The starting design is a nanobody set against a helix-turn-helix domain-containing protein from Micrococcales. Every structure and binding effect described here comes from computation, not measurement.

Target sequence: MPTHPLTPREVAEQLGQDEQTVRRLARRGELRGFKAGTGGITSPWRFRQAAVDEFIRKREAAVRRGRVA

Starting nanobody, numbered sequentially along its chain: QVQLVESGGGLVQPGGSLRLSCAASGSSFSRMYKGWYRQAPGKQRELVAHIFGGRPPKYADSVKGRFTISRDNAKNTVYLQMNSLKPEDTAVYYCNEVTFPDGGGAGYDGGLEFSWGQGTQVTVSS

Folding the sequences together gives this model.
């Protein structure tokens, strides 16, 4: 498994979404990420694989709760 | 509103194969989750297979090794290849898409939008 932080592009590929959606999810706190460098507003987003895995697990669980019947 | 249309069902002998298709049309916000479910008479609807984005597919234990979910993004279509069919696979098969709305706090357990097709019958009988 990669140990370096993922870029928005790499996360977008895993989610089947575009980079802007990934950045929006990060800004809203739905996908846990961090800012590279000094962490300013214009700094690029980065993500750990564990955070992406947790995001996916939560959404899969929500689908199961909504559609078991 | 996303509209889903399943096709490819029918009557097949045990050991046979069928390929189901699910064509999506209309507008959607997100297409992170695509799934196939089935429901036999008198039973609850159960998940057969799903794809979350670009991640490897997941399958119910009862179909692992026999069924394969895939998609063609250019055609906006999801497939279920069903091999080595058994009478226990007899059911109405439904495709599903879940949209996780990208606004207004929807990602905190609210606002899931489920789209379902009308279903396609699969009957496995000798």
């Amino acid at each position: 498994m990669p140990t370096h932080p993922l870029t928005p592009r790499e996360v977008a590929e895993q989610l089947g979404q575009d980079e802007q959606t990934v950045r929006r999810l990060a800004r809203r706190g739905e996908l846990r990420g961090f800012k590279a460098g000094t962490g300013g507003i214009t700094s690029p987003w980065r993500f750990r694989q564990a955070a992406v895995d947790e995001f996916i697990r939560k959404r899969e669980a929500a689908v199961r709760r909504g559609r078991v019947a | 509103q996303v509209q889903l249309v399943e096709s490819g069902g029918g009557l097949v002998q045990p050991g046979g194969s069928l390929r189901l298709s699910c064509a999506a049309s209309g507008s959607s916000f997100s297409r992170m989750y695509k799934g196939w479910y089935r429901q036999a008479p008198g039973k609850q609807r159960e998940l057969v297979a799903h794809i979350f984005g670009g991640r490897p597919p997941k399958y119910a234990d009862s179909v692992k090794g026999r069924f394969t979910i895939s998609r063609d993004n250019a055609k906006n279509t999801v497939y279920l290849q069903m091999n080595s069919l058994k009478p226990e696979d007899t059911a109405v098969y439904y495709c599903n898409e879940v949209t996780f709305p990208d606004g207004g706090g929807a990602g905190y357990d609210g606002g899931l939008e489920f789209s379902w097709g009308q279903g396609t019958q699969v009957t496995v009988s000798s």

The nanobody's CDR2 loop meets target Gln14 and the helical face running from Asp53 to Glu60. CDR1 and CDR3 gather around target Val63, and CDR3 also reaches target Arg24 and Arg28. All substitutions are in the nanobody, each trial building on the current lead.

## Trial 1: Positions 32 and 54

What does Met32Pro/Gly54Tyr do? Met32 in CDR1 rests on target Gln17 and Phe55, while Gly54 in CDR2 hydrogen-bonds to target Gln14, backbone to backbone.

Prediction: The modelled interface improves, and this becomes the current lead. Pro32 only grazes target Leu15 and Gln17. Tyr54 keeps the backbone bond and lies against target Gly16, whose backbone gains a hydrogen bond from binder Ser30. This trial cannot separate the two substitutions.

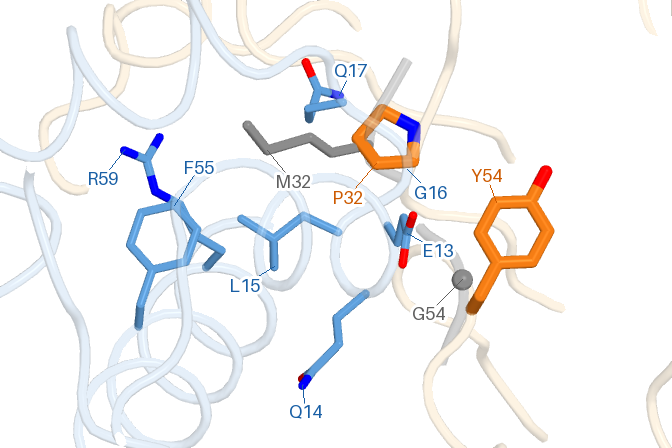
Met32Pro/Gly54Tyr near target Gln14, Gly16 and Gln17, with old side chains gray, new ones orange and target residues blue. The close-ups each come from a single predicted structure, whose polar contacts are dashed; some don't hold up in repeat predictions, and the text doesn't count them.

## Trial 2: Position 53

How does Gly53Lys fare? This CDR2 glycine skims target Gln14, Leu15 and Gly16.

Prediction: Computed binding goes down sharply, with no reliable pose. The loop may lack room for a side chain, or need a backbone shape that glycine adopts most easily.

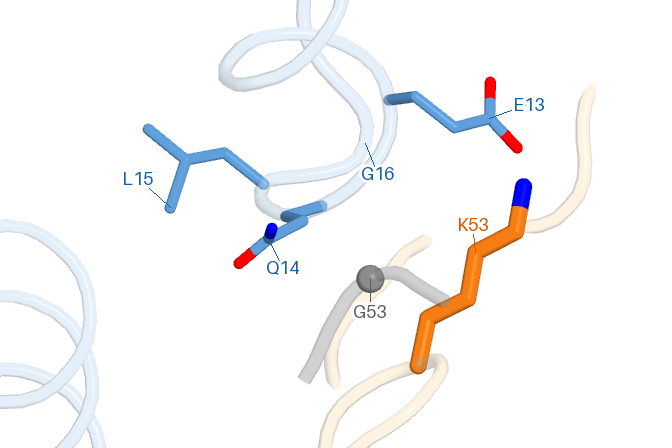
Gly53Lys beside target Glu13 through Gly16.

## Trial 3: Positions 53 and 104

What about Gly53Thr/Gly104Glu? Gly53 sits by target Gln14 through Gly16, and Gly104 in CDR3 brushes target Leu25, Arg28, Glu30 and Arg59.

Prediction: A large predicted loss, and the nanobody's placement becomes uncertain. Losing Gly53 is a plausible cause, though Glu104 may contribute.

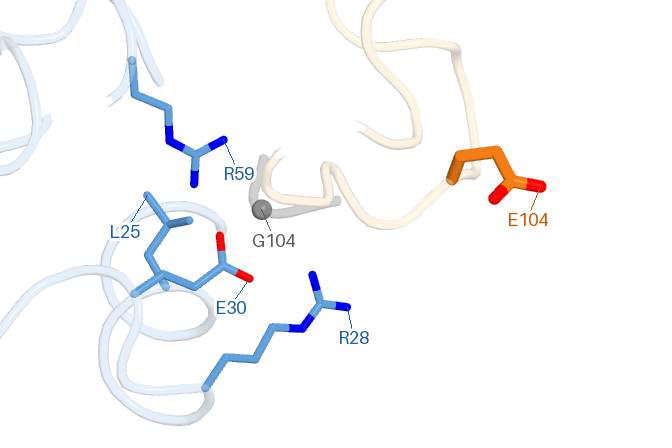
Gly104Glu, overlaid on the earlier pose, near target Leu25, Arg28, Glu30 and Arg59.

## Trial 4: Positions 100 and 114

What follows from Phe100Asn/Phe114Asn? Both CDR3 rings lean on target Val63, with Phe100 also against Arg59 and Phe114 against Gly66.

Prediction: The variant is predicted to bind far worse and has no dependable pose. Small polar amides probably cover this greasy patch poorly, but each position's share is unknown.

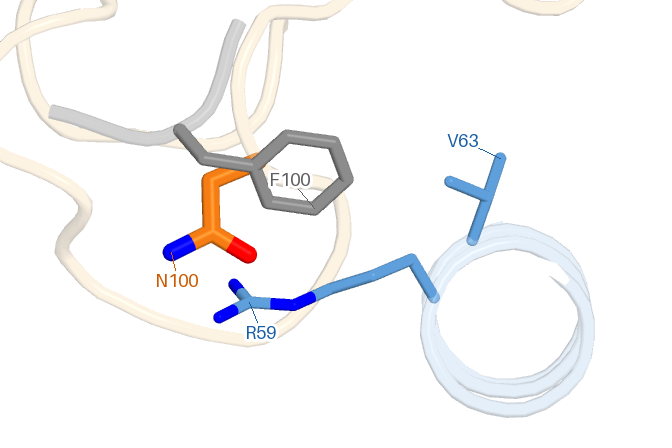
Phe100Asn, placed on the earlier pose, with target Arg59 and Val63.

## Trial 5: Position 52

What does the larger ring of Phe52Trp do? Phe52 in CDR2 nestles among target Leu15, Ile56 and Arg59.

Prediction: Predicted affinity decreases steeply, and no convincing complex emerges. Tryptophan may be too bulky for this space.

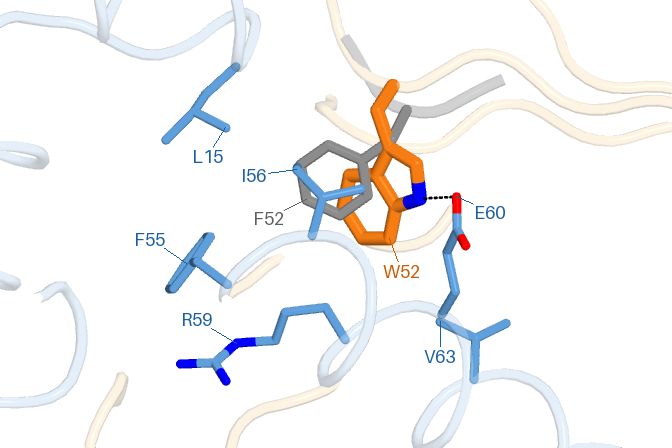
Phe52Trp among target Leu15, Ile56 and Arg59.

## Trial 6: Positions 58 and 100

How does Lys58Arg/Phe100Ile compare? Binder Lys58 forms a salt bridge with target Glu60, and Phe100 covers target Arg59 and Val63.

Prediction: The modelled interface deteriorates badly, leaving the pose in doubt. Charge and hydrophobicity are preserved, so shape may matter at either position.

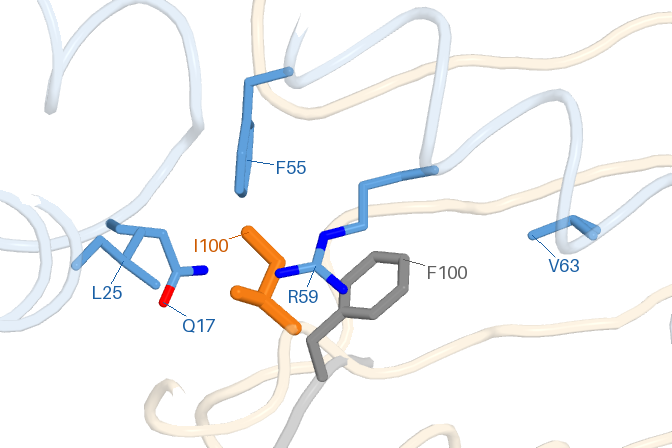
Phe100Ile near target Arg59 and Val63.

## Trial 7: Position 52

What happens with Phe52Gly? It removes the ring lying against target Leu15, Ile56 and Arg59.

Prediction: Computed binding falls a long way, without a trustworthy pose. Together with the tryptophan result, this suggests a hydrophobic site sized for phenylalanine.

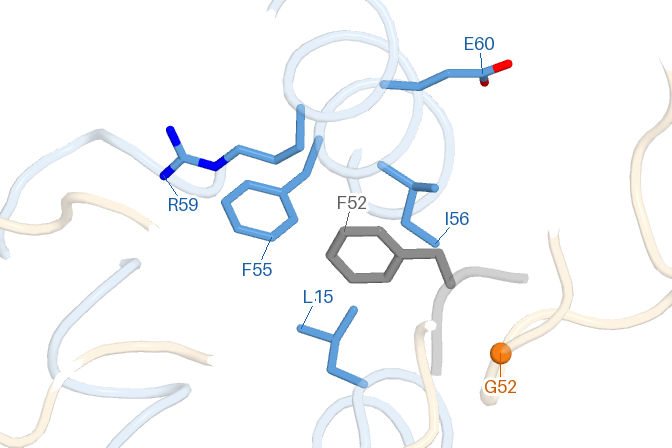
Phe52Gly facing target Leu15, Ile56 and Arg59.

## Trial 8: Positions 54 and 102

What does Tyr54Gly/Asp102Gly change? Tyr54 bonds to the backbone of target Gln14 and touches Gly16, while Asp102 in CDR3 forms salt bridges with target Arg24 and Arg28.

Prediction: Predicted affinity holds about level, and the current lead stays. Gly54 bonds to the backbones of target Glu13 and Gln14, whereas Gly102 makes no lasting contact. The effects may offset each other.

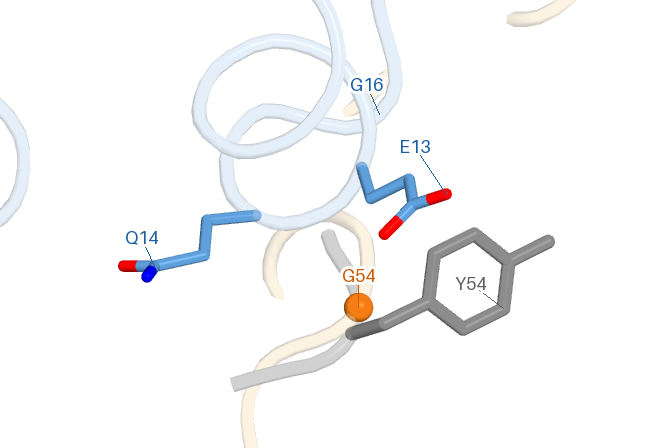
Tyr54Gly beside target Glu13, Gln14 and Gly16.

## Trial 9: Position 103

Does Gly103Thr matter? This CDR3 glycine lightly touches target Thr21.

Prediction: Computed binding is essentially unchanged, so the substitution is not kept. Thr103 just brushes target Arg28, suggesting a peripheral position.

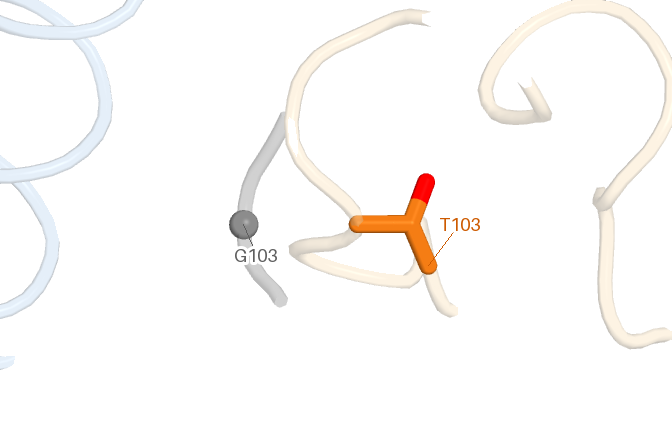
Gly103Thr, with the old binder laid onto the new pose and no target residue close enough to draw.

## Trial 10: Positions 33 and 108

Where does Tyr33Arg/Tyr108Gln lead? Tyr33 in CDR1 rests against target Glu60 and Val63, and Tyr108 in CDR3 against target Arg65.

Prediction: The result is a heavy predicted loss and an unresolved pose. Arginine may suit Val63 poorly, despite the nearby Glu60, but its effect is not isolated.

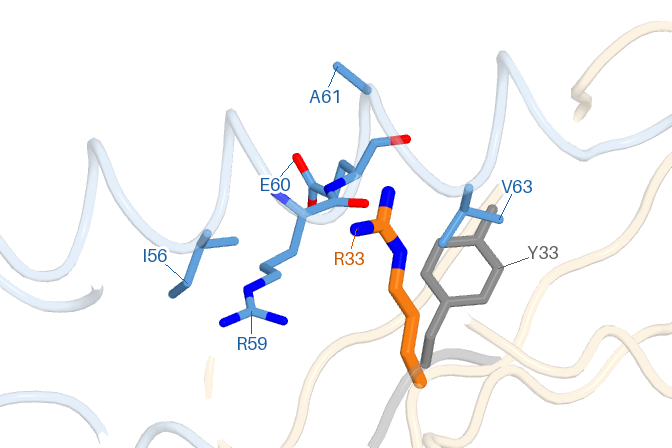
Tyr33Arg, superimposed on the earlier pose, near target Glu60 and Val63.

## Trial 11: Position 54

What does Tyr54Gly do alone? Tyr54 lies on target Gly16 and shares a backbone hydrogen bond with Gln14.

Prediction: Predicted affinity increases, making this the current lead. Gly54 bonds to the backbones of both target Glu13 and Gln14, perhaps because glycine lets the loop settle more easily.

Only Met32Pro now differs from the start, so it earns credit for the predicted gain over that design, possibly by stiffening CDR1. The contrast with trial 8 also suggests that Asp102 helps.

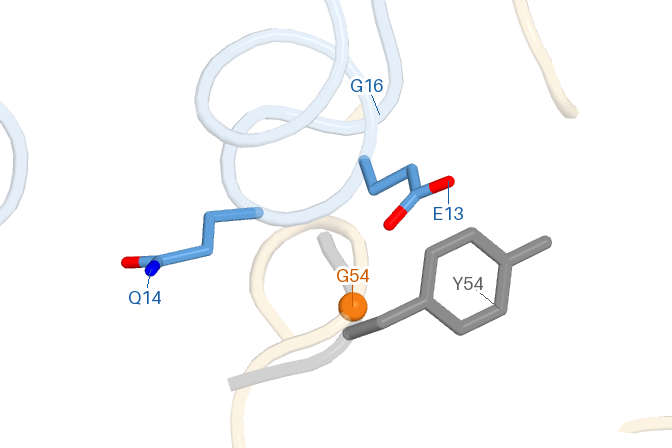
Tyr54Gly with target Glu13, Gln14 and Gly16.

## Trial 12: Positions 53 and 100

What comes of Gly53Tyr/Phe100Glu? Gly53 runs alongside target Glu13 through Gly16, and Phe100 presses on target Arg59 and Val63.

Prediction: This design is predicted to bind much worse, with no clear docking position. Crowding at 53, lost hydrophobic cover at 100, or both could be responsible.

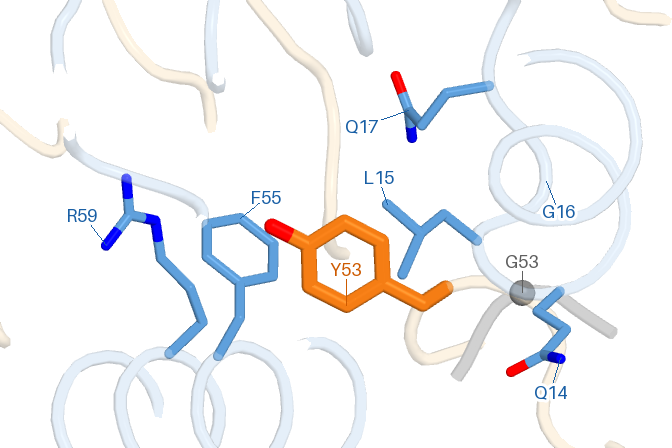
Gly53Tyr near target Gln14 through Gln17.

## Trial 13: Positions 29 and 33

How does Phe29Tyr/Tyr33Phe play out in CDR1? Phe29 has no persistent target contact, while Tyr33 sits on target Val63.

Prediction: A predicted gain, and both substitutions join the current lead. Tyr29 still makes no steady contact, and Phe33 stays on Val63. Dropping a hydroxyl may suit that nonpolar neighbour, but the contacts do not explain the gain or assign it to either change.

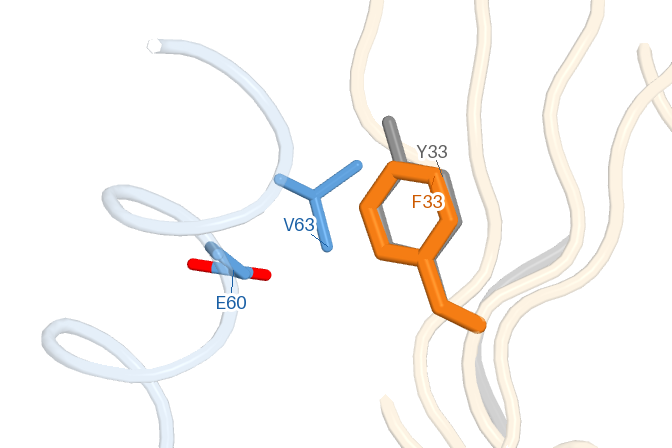
Tyr33Phe beside target Glu60 and Val63.

## Trial 14: Position 55

What is the effect of Arg55Ser? Arg55 in CDR2 hydrogen-bonds to target Gln14, lies against Gln14 and Ile56, and forms a salt bridge with Asp53.

Prediction: Computed binding goes down. Ser55 merely grazes Gln14 and Ile56, probably lacking the reach and charge to do more. New contacts with target Arg67 elsewhere do not compensate.

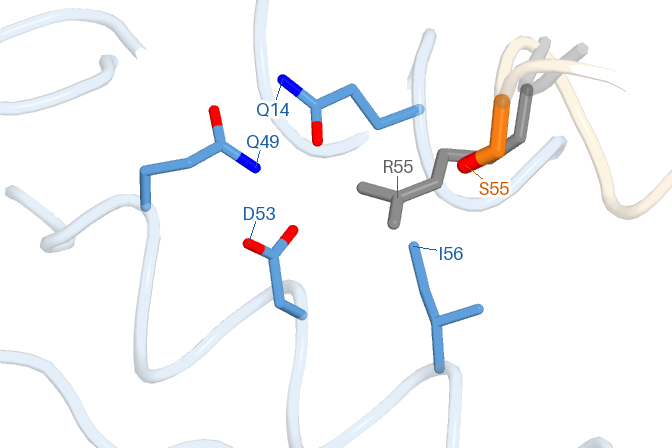
Arg55Ser near target Gln14, Asp53 and Ile56.

## Trial 15: Position 55

And Arg55Thr? It puts a short, branched side chain in place of the arginine linking target Gln14, Asp53 and Ile56.

Prediction: The modelled interface deteriorates. Thr55 rests on Gln14 but loses the hydrogen bond and salt bridge, again pointing to length and charge.

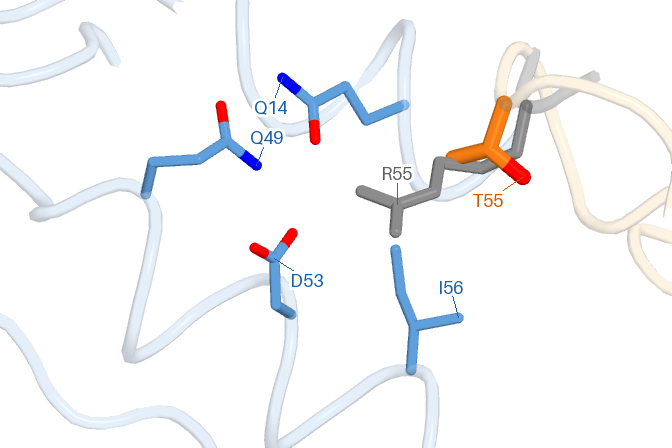
Arg55Thr near target Gln14, Asp53 and Ile56.

## Trial 16: Position 108

What does Tyr108Ala change? In the current lead, Tyr108 has no regular contact with the target.

Prediction: Predicted affinity barely moves, and the lead stands. Ala108 makes no steady contact either, so the ring appears dispensable.

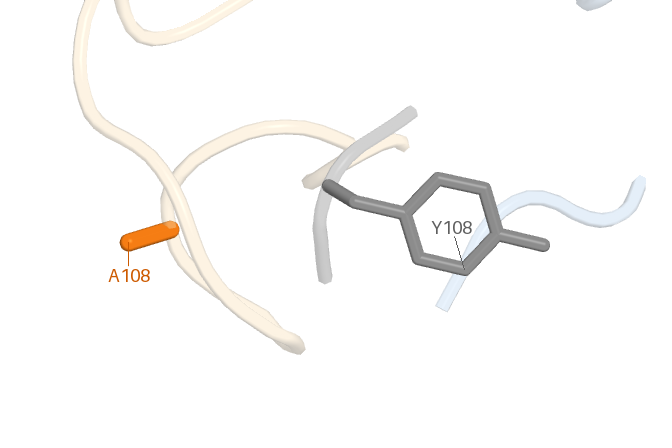
Tyr108Ala, with the old binder overlaid on the new pose and no target residue within drawing range.

## Trial 17: Positions 56 and 111

How about Pro56Lys/Gly111Asn? Neither Pro56 in CDR2 nor Gly111 in CDR3 consistently touches the target.

Prediction: The modelled interface is about as good as before, and the pair is not carried forward. Neither new residue engages the target, which likely explains the tolerance.

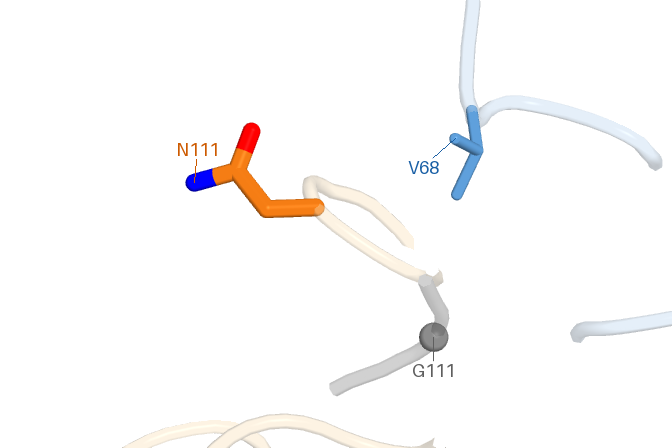
Gly111Asn and target Val68, with the old binder laid onto the new pose.

## Trial 18: Positions 32 and 55

What does Pro32Phe/Arg55Leu bring? Pro32 skims target Leu15 through Gln17, and Arg55 engages target Gln14, Asp53 and Ile56.

Prediction: Predicted affinity decreases greatly, and no pose can be trusted. Leucine cannot make arginine's polar bonds, and phenylalanine may crowd CDR1 or lose proline's restraint.

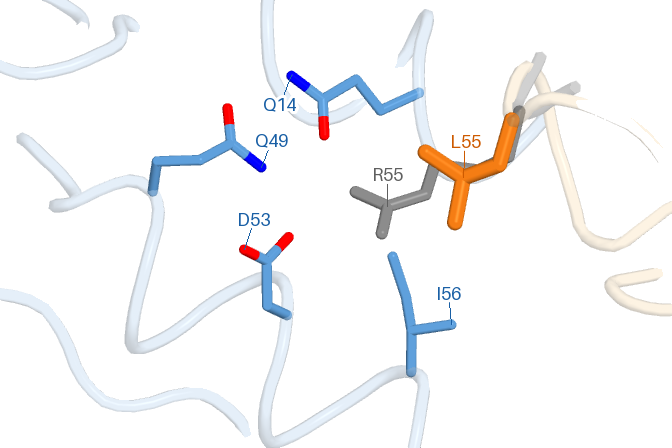
Arg55Leu with target Gln14, Asp53 and Ile56.

## Trial 19: Positions 53 and 55

What results from Gly53Glu/Arg55Asn? Gly53 borders target Glu13 through Gly16, while Arg55 reaches target Gln14, Asp53 and Ile56.

Prediction: Computed binding goes down drastically, with no credible pose. Both positions already look sensitive, and adding an acid near target Glu13 may compound the problem.

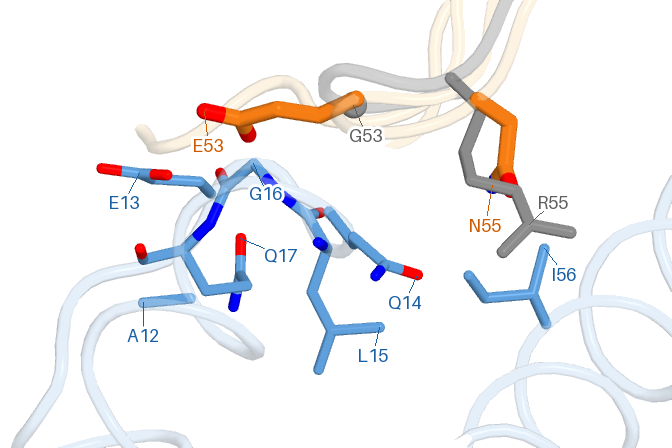
Gly53Glu/Arg55Asn, set on the earlier pose, near target Glu13 through Gly16 and Ile56.

## What the target wants

The best design overall comes from trial 13 and carries Phe29Tyr/Met32Pro/Tyr33Phe. It is predicted to bind far better than the start, with moderate confidence in the modelled interface.

Final sequence: QVQLVESGGGLVQPGGSLRLSCAASGSSYSRPFKGWYRQAPGKQRELVAHIFGGRPPKYADSVKGRFTISRDNAKNTVYLQMNSLKPEDTAVYYCNEVTFPDGGGAGYDGGLEFSWGQGTQVTVSS

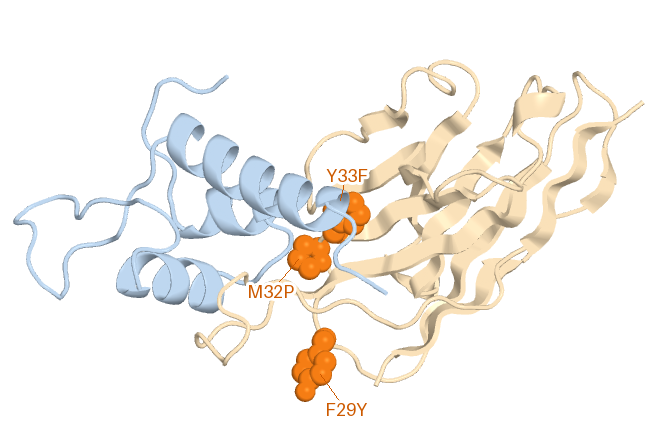
The whole final complex, with the target pale blue, the binder pale orange and side chains that differ from the start as orange spheres.

The predictions favor preserving CDR2: glycines at 53 and 54 beside target Glu13 through Gly16, phenylalanine at 52 against target Leu15, Ile56 and Arg59, and a long, positive arginine at 55 for target Gln14 and Asp53. In CDR1 they favor proline at 32.

Around target Val63, they favor the hydrophobic cover of binder Phe33, Val98 and Phe100, although neither ring was changed alone. Binder Asp102 appears useful opposite target Arg24, and binder His50 and Lys58 supply polar partners for target Glu60.

The changes to avoid, on these predictions, are adding a side chain at 53, resizing Phe52, shortening Arg55, and probably swapping the rings at Val63 for polar or charged groups. Binder positions 56, 103, 108 and 111 tolerate the changes in trials 9, 16 and 17, but offer no predicted gain.